Student: A phenylalanine sits amid the strands of this site on bacterial holo-[acyl-carrier-protein] synthase, facing an 81-residue minibinder.

Target: MEIGVDIVEIDRIKKAVNNENFIRKIFTKEEINSIKQKKGESLYRHVAGRFAAKEAVSKVLGTGIGFFRWKDIEILPDKFGKPVVRLYGKALELAESRGFTRLLVSISHCRDYAVAFSMAEGGVKDESGKSFDDEADRQEGH

Starting binder: GFDFDFDFNFSEDFGLNPEEFEKMKERLQKEIEAGKFKSAEDLIRQGVKAARDVAEEMGFSEKEIKAFMRMIEEMLRRLLQ

In silico complex, binder last:
Amino acid sequence: MEIGVDIVEIDRIKKAVNNENFIRKIFTKEEINSIKQKKGESLYRHVAGRFAAKEAVSKVLGTGIGFFRWKDIEILPDKFGKPVVRLYGKALELAESRGFTRLLVSISHCRDYAVAFSMAEGGVKDESGKSFDDEADRQEGH
Amino acid sequence: GFDFDFDFNFSEDFGLNPEEFEKMKERLQKEIEAGKFKSAEDLIRQGVKAARDVAEEMGFSEKEIKAFMRMIEEMLRRLLQ
Repeated sequence: MEIGVDIVEIDRIKKAVNNENFIRKIFTKEEINSIKQKKGESLYRHVAGRFAAKEAVSKVLGTGIGFFRWKDIEILPDKFGKPVVRLYGKALELAESRGFTRLLVSISHCRDYAVAFSMAEGGVKDESGKSFDDEADRQEGH
Repeated sequence: GFDFDFDFNFSEDFGLNPEEFEKMKERLQKEIEAGKFKSAEDLIRQGVKAARDVAEEMGFSEKEIKAFMRMIEEMLRRLLQ
């Protein structure tokens, strides 16, 4: 069972969030769009949560972020607000090579910290399911 | 939704310096990532225990420790659904 956890101090995000290069390096356009209504502390908490979640996912993949781009891990809410992981590029290739069928995340915030857990489904022993971009929602009849 | 904001106040006197924060993070990661779990319930139980131990070492109030423990429990339950 591969599980990762990360905690991010929200104050560090406050210092970084005003740097457009930081934001564009870490987040996809869709991720930025998903949080753009948020301001002040709410913005900092949600950015910190996504950042912690990308770190947690990178630990599950076993390489840390340096092996792939931050944007290779995309975390967006589904229709119920649940964070869903989509992988691209080298992160996707690595997950596939390890037989992971899904990457799960859970994100929460308290006043001072954002916390994220991640876990892989599948692996070398169990290779049945294959859903990294939530394809089940595209066709109801699968 | 599933994005939770747990509005609990870790003590205002807790400005963890960078070294203390890294120790806190490392301990939580070690306890959870390296743990041996018999079941999903066992993972949750051990994860909540790790949250308590870490919060106690950081000197959080008893109320804040309980809030942190509940946050971790809910996160793990959502993760394991």

Tutor: That is target F117, which meets the binder's first and third helices. All structures and binding effects here are computed estimates that only experiments could confirm.

Student: What do the binder replacements Q29->I and E33->W do?

Tutor: Both first-helix residues hydrogen-bond to the backbone of target V5. Q29 also bonds to target D6 and K59, and E33 forms a salt bridge with K59. The design ranks far worse. I29 rests against V5 and W33 against target E2, so losing the polar network probably hurts.

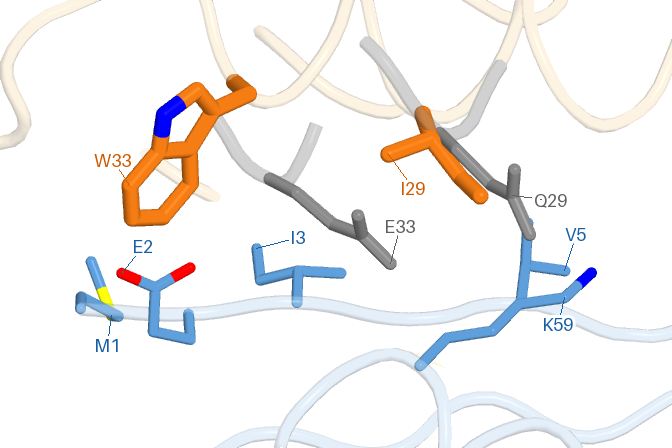
Q29->I and E33->W near target V5 and K59, with old side chains gray, new ones orange and target residues blue. Each close-up shows one of several predicted models, with close polar atoms joined by dashes; the text counts only contacts that most of the models share.

Student: And F8->L with L79->M?

Tutor: Loop residue F8 touches target C110 and pairs backbones with R111; third-helix L79 covers target L104 to S106 and F117 to M119. This pair outperforms the start in silico and becomes the current lead. L8 only grazes target H109, while M79 keeps the same partners. Flexible methionine may fit better, but neither replacement is isolated.

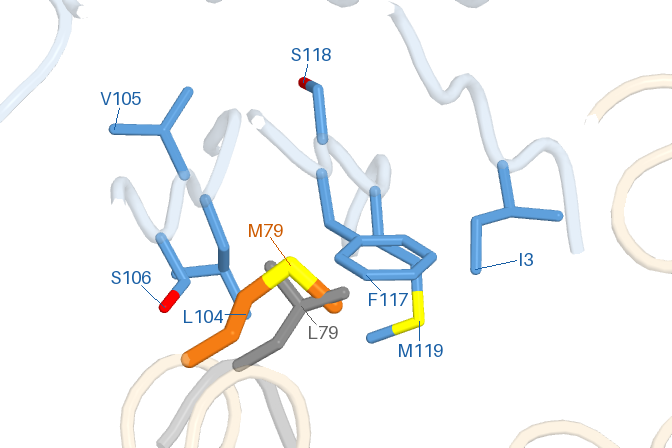
L79->M beside target L104, F117 and M119.

Student: How about F4->Y and F6->I?

Tutor: In the binder's opening loop, F4 contacts target G81 and F6 skims I107. Predicted binding is worse than the current lead's. Y4 reaches target K82 and P83, and I6 meets S108, which leaves the decline unexplained.

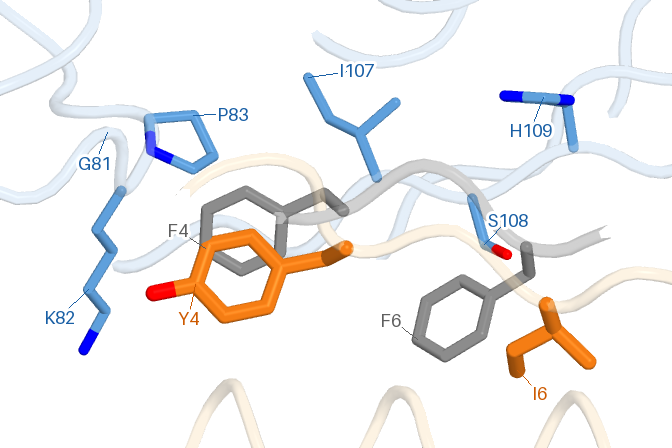
F4->Y and F6->I near target K82, P83 and S108.

Student: What about F4->H with E33->K?

Tutor: F4 lies against target G81, and E33 pairs with K59. The design underperforms in silico. H4 gains a backbone bond to target H109, but K33 hardly engages and binder Q29 loses target D6. Swapping a salt bridge for a like charge near K59 may contribute.

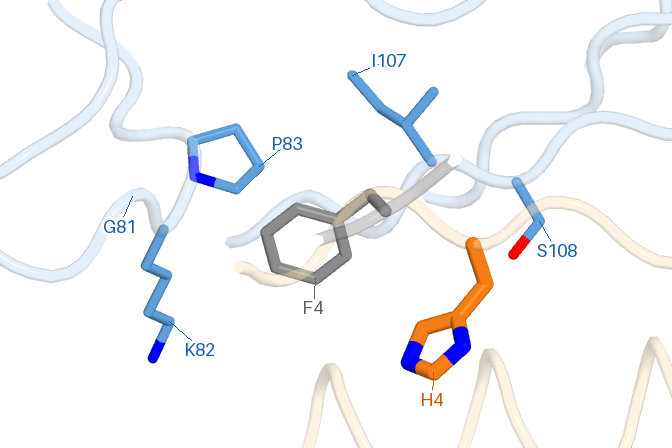
F4->H near target G81, K82 and P83.

Student: Suppose F14->L and I32->L?

Tutor: Loop residue F14 has no lasting contact; first-helix I32 nestles against target I3, V5 and F117. This ranks worse. L32 keeps those partners, but binder Q29 and E33 lose their links to target D6 and K59, respectively. Different branching may disturb the neighbors.

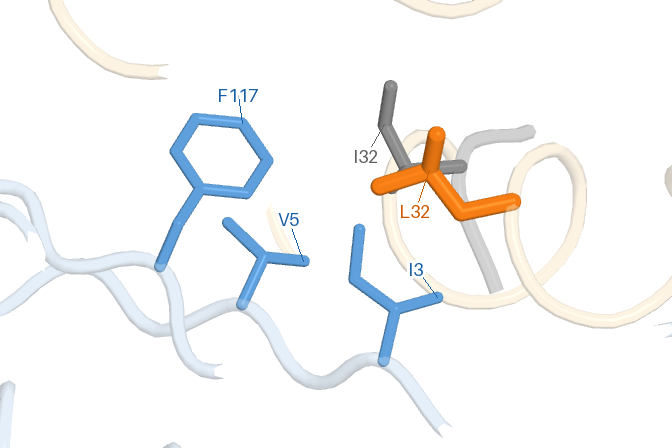
I32->L among target I3, V5 and F117.

Student: And F6->I with G35->I?

Tutor: F6 skims target I107, and loop residue G35 makes no lasting contact. The design is predicted to bind better, making it the current lead. I6 brushes target S108 and H109, and I35 stays unengaged, but binder F37 now reaches target M119. The benefit could be indirect, through loop shape.

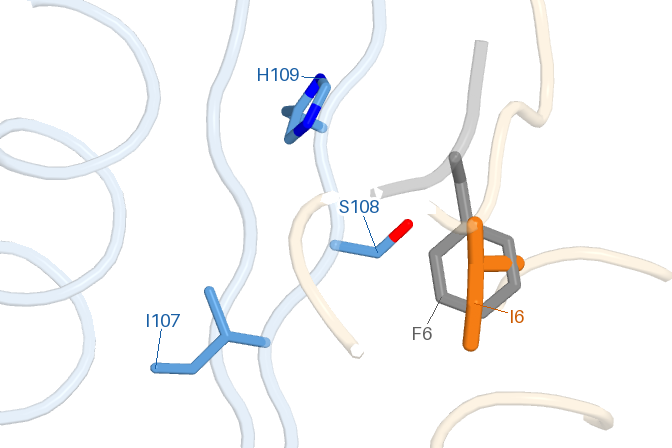
F6->I beside target I107, S108 and H109.

Student: What of D3->V, M24->Y, E33->K and I72->V?

Tutor: Loop residue D3 contacts target I107, and first-helix M24 grazes I7. E33 now only skims target I3 to V5 and K59, while third-helix I72 leans on F117. The combination ranks far worse. The binder shifts, V3 and Y24 find no stable partner, and K33 hardly engages, though V72 retains F117. Blame cannot be divided.

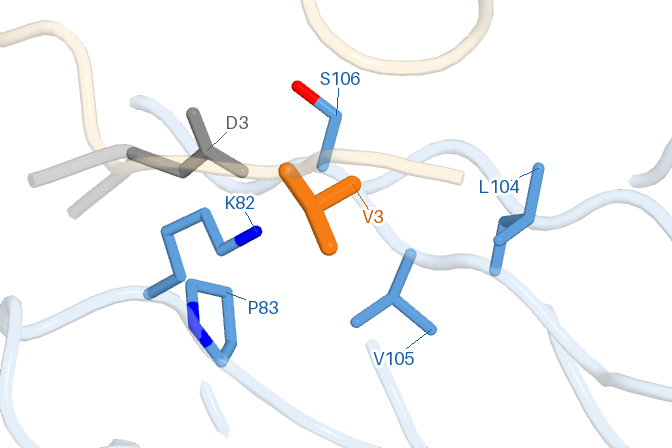
D3->V near target K82, P83 and S106, with the old binder overlaid on the new pose.

Student: Then G1->D, L16->F, F60->L and I72->V?

Tutor: Of the loop residues, G1 and F60 lack lasting contacts and L16 grazes target Y113; I72 meets F117. The ranking is essentially unchanged, so the current lead stays. D1 reaches target H46, and V72 still touches F117, suggesting that a smaller hydrophobic side chain is tolerated there.

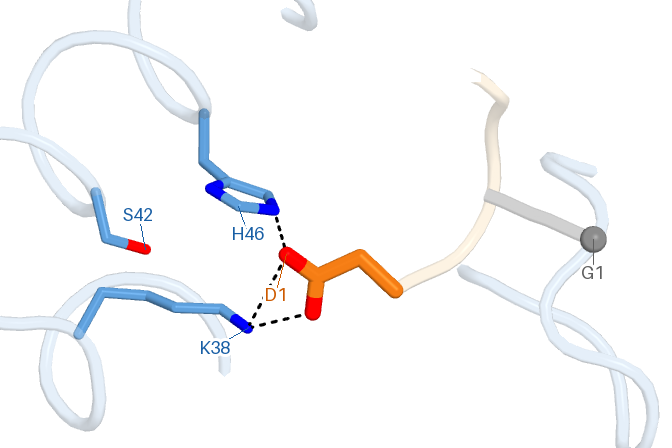
G1->D near target K38, S42 and H46, with the old binder overlaid on the new pose.

Student: How do E33->D and F37->Y fare?

Tutor: E33 lightly touches the strand around target G4, and loop residue F37 lies against target M1 and M119. Together they underperform in silico. Both new residues make only glancing contact, while binder Q29 loses target D6 and I32 loses V5. This edge of the interface seems to loosen.

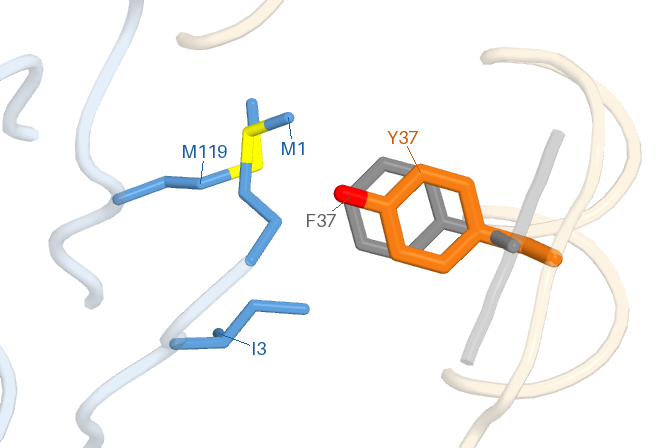
F37->Y near target M1, I3 and M119.

Student: And F37->Y with L76->P?

Tutor: F37 meets those two methionines, and third-helix L76 rests on target F117. Predicted binding is far worse. Y37 bonds to target M1's backbone, but the pose moves, and both P76 and binder I32 lose F117. Proline lacks a backbone hydrogen-bond donor and probably distorts the helix.

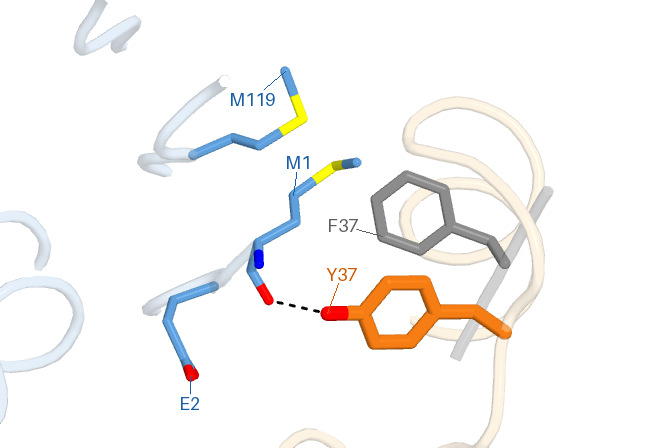
F37->Y near target M1, E2 and M119.

Student: What about D3->S, E12->A, E33->Y and I72->S?

Tutor: D3 contacts target I107, loop residue E12 grazes R111, E33 skims the K59 area, and I72 meets F117. This set underperforms badly in silico. S3 and A12 hardly engage, Y33 lies against K59, and S72 remains beside F117. Small, polar serine may cover that ring poorly, though any of the replacements could contribute.

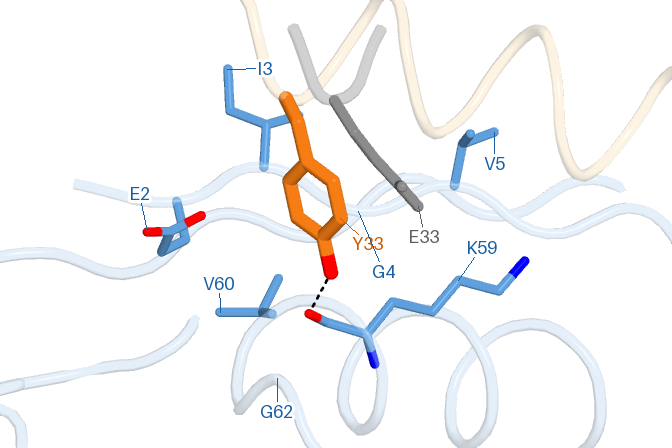
E33->Y near target V5 and K59.

Student: And E22->R with L28->R?

Tutor: On the first helix, E22 has no lasting partner and L28 touches target V5. The design ranks far worse. No reliable bound arrangement emerges, so its contacts are unknown. Burying arginine's charge against valine is a plausible cause.

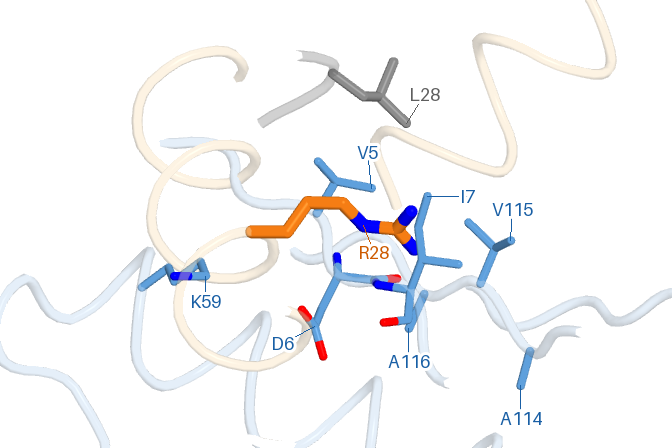
L28->R near target V5, I7 and K59, with the variant overlaid on the earlier pose.

Student: How about E12->W and I32->H?

Tutor: E12 grazes target R111; I32 contacts I3, V5 and F117. The pair is predicted to bind worse. The binder shifts and W12 gains target C110 and Y113, but H32 keeps only F117. Polar histidine probably suits this hydrophobic patch less well.

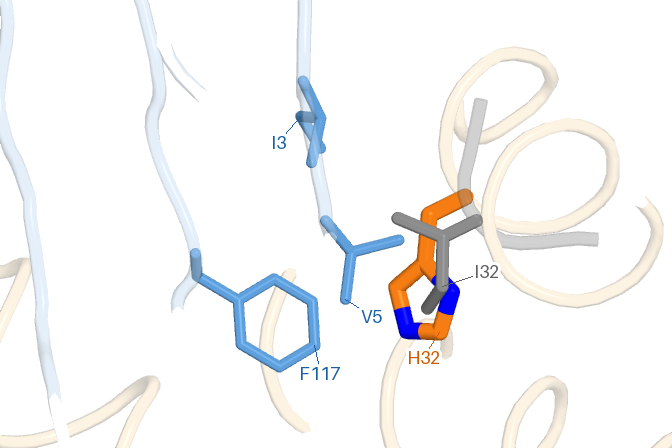
I32->H near target I3, V5 and F117.

Student: What happens with F4->Y, E12->I, E33->Q and M75->N?

Tutor: F4, E12 and E33 have only light contacts, including target I107, R111 and K59, respectively. Third-helix M75 spans target S106 to S108 and V115 to F117, with a backbone bond to S106. This design ranks better and becomes the current lead. In a shifted pose, N75 adds hydrogen bonds to both serines and the backbones of target I107 and V115. Y4 covers target G81 to P83, I12 bonds through its backbone to D112 and touches Y113, and Q33 grazes I3. Binder I6 pairs backbones with target I107 and H109. The added bonds plausibly help, but no replacement earns sole credit.

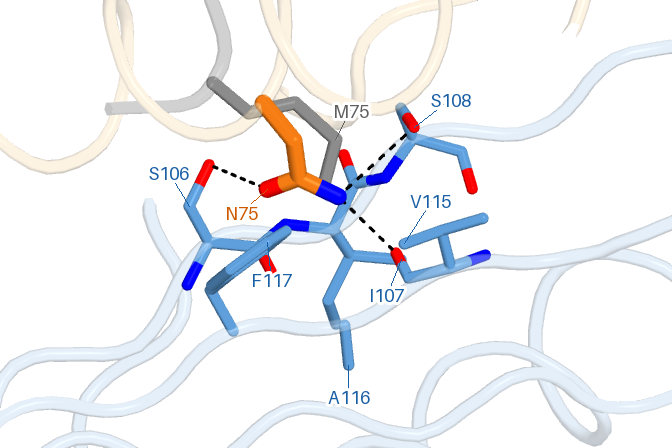
M75->N among target S106, I107, S108 and V115.

Student: And Y4->F, F10->D, M71->N and N75->I?

Tutor: Y4 covers target G81 to P83, while loop residue F10 touches C110 and pairs backbones with R111. Third-helix M71 contacts target C110, Y113 and V115, and N75 holds its hydrogen-bond network. The design underperforms the current lead in silico. F4 touches more of the target, but D10 and N71 hardly engage, and I75 keeps only the backbone bond from that network. Lost packing and polar bonds probably outweigh the gain.

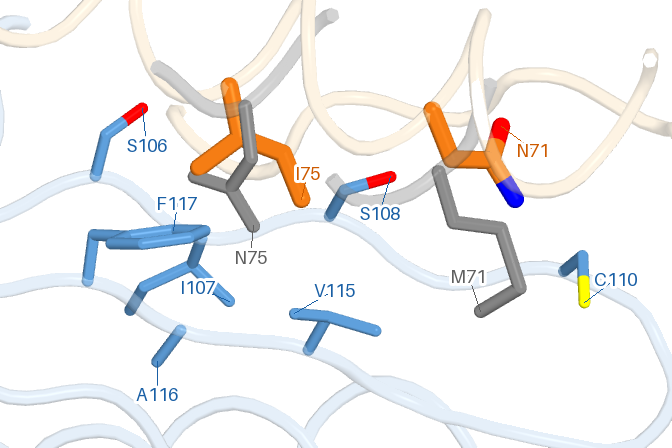
N75->I and M71->N near target S106, S108, C110 and V115.

Student: What about F14->I, Q29->Y, Q33->Y and R78->N?

Tutor: F14 now touches and bonds to target Y113, Q29 bonds to the backbones of I3 and V5, Q33 grazes I3, and third-helix R78 contacts S106. These rank worse. N78 bonds to S106 and Y33 remains peripheral, but I14 disengages and Y29 loses both backbone bonds, which may explain the decline.

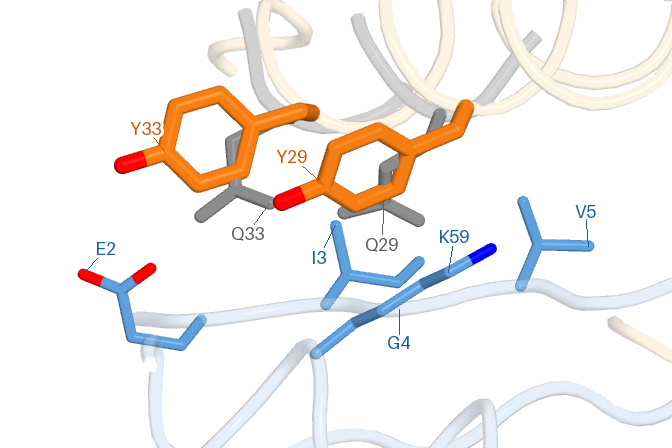
Q29->Y and Q33->Y near target I3, V5 and K59.

Student: Which design is best overall?

Tutor: The one carrying F4->Y, F6->I, F8->L, E12->I, E33->Q, G35->I, M75->N and L79->M. It is predicted to bind far better than the start, with a confidently modelled interface.

Final binder: GFDYDIDLNFSIDFGLNPEEFEKMKERLQKEIQAIKFKSAEDLIRQGVKAARDVAEEMGFSEKEIKAFMRMIEENLRRMLQ

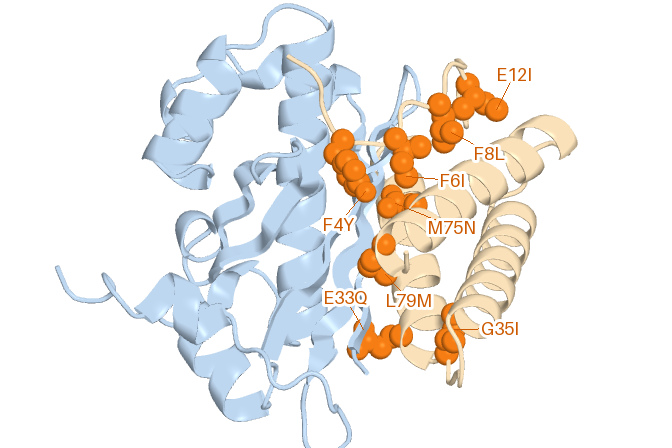
The final complex, with the target pale blue, the binder pale orange and changed side chains as orange spheres.

Student: So what does this target want?

Tutor: The predictions favor hydrophobic side chains at binder positions 28, 32, 72, 76 and 79, covering target I3, V5, F117 and M119, with F10, I12 and M71 around target C110 and Y113. They favor polar amides where the target's strands offer hydrogen bonds: binder Q29 by target I3 and V5, and N75 by S106 and S108. The binder's opening loop pairs backbones along target I107, H109 and R111. Since the replacements come in groups, individual preferences remain inferences. The predictions argue against proline in the third helix, charged or polar groups on the hydrophobic patch, lysine or aromatics at binder position 33, and giving up Q29's hydrogen bonds.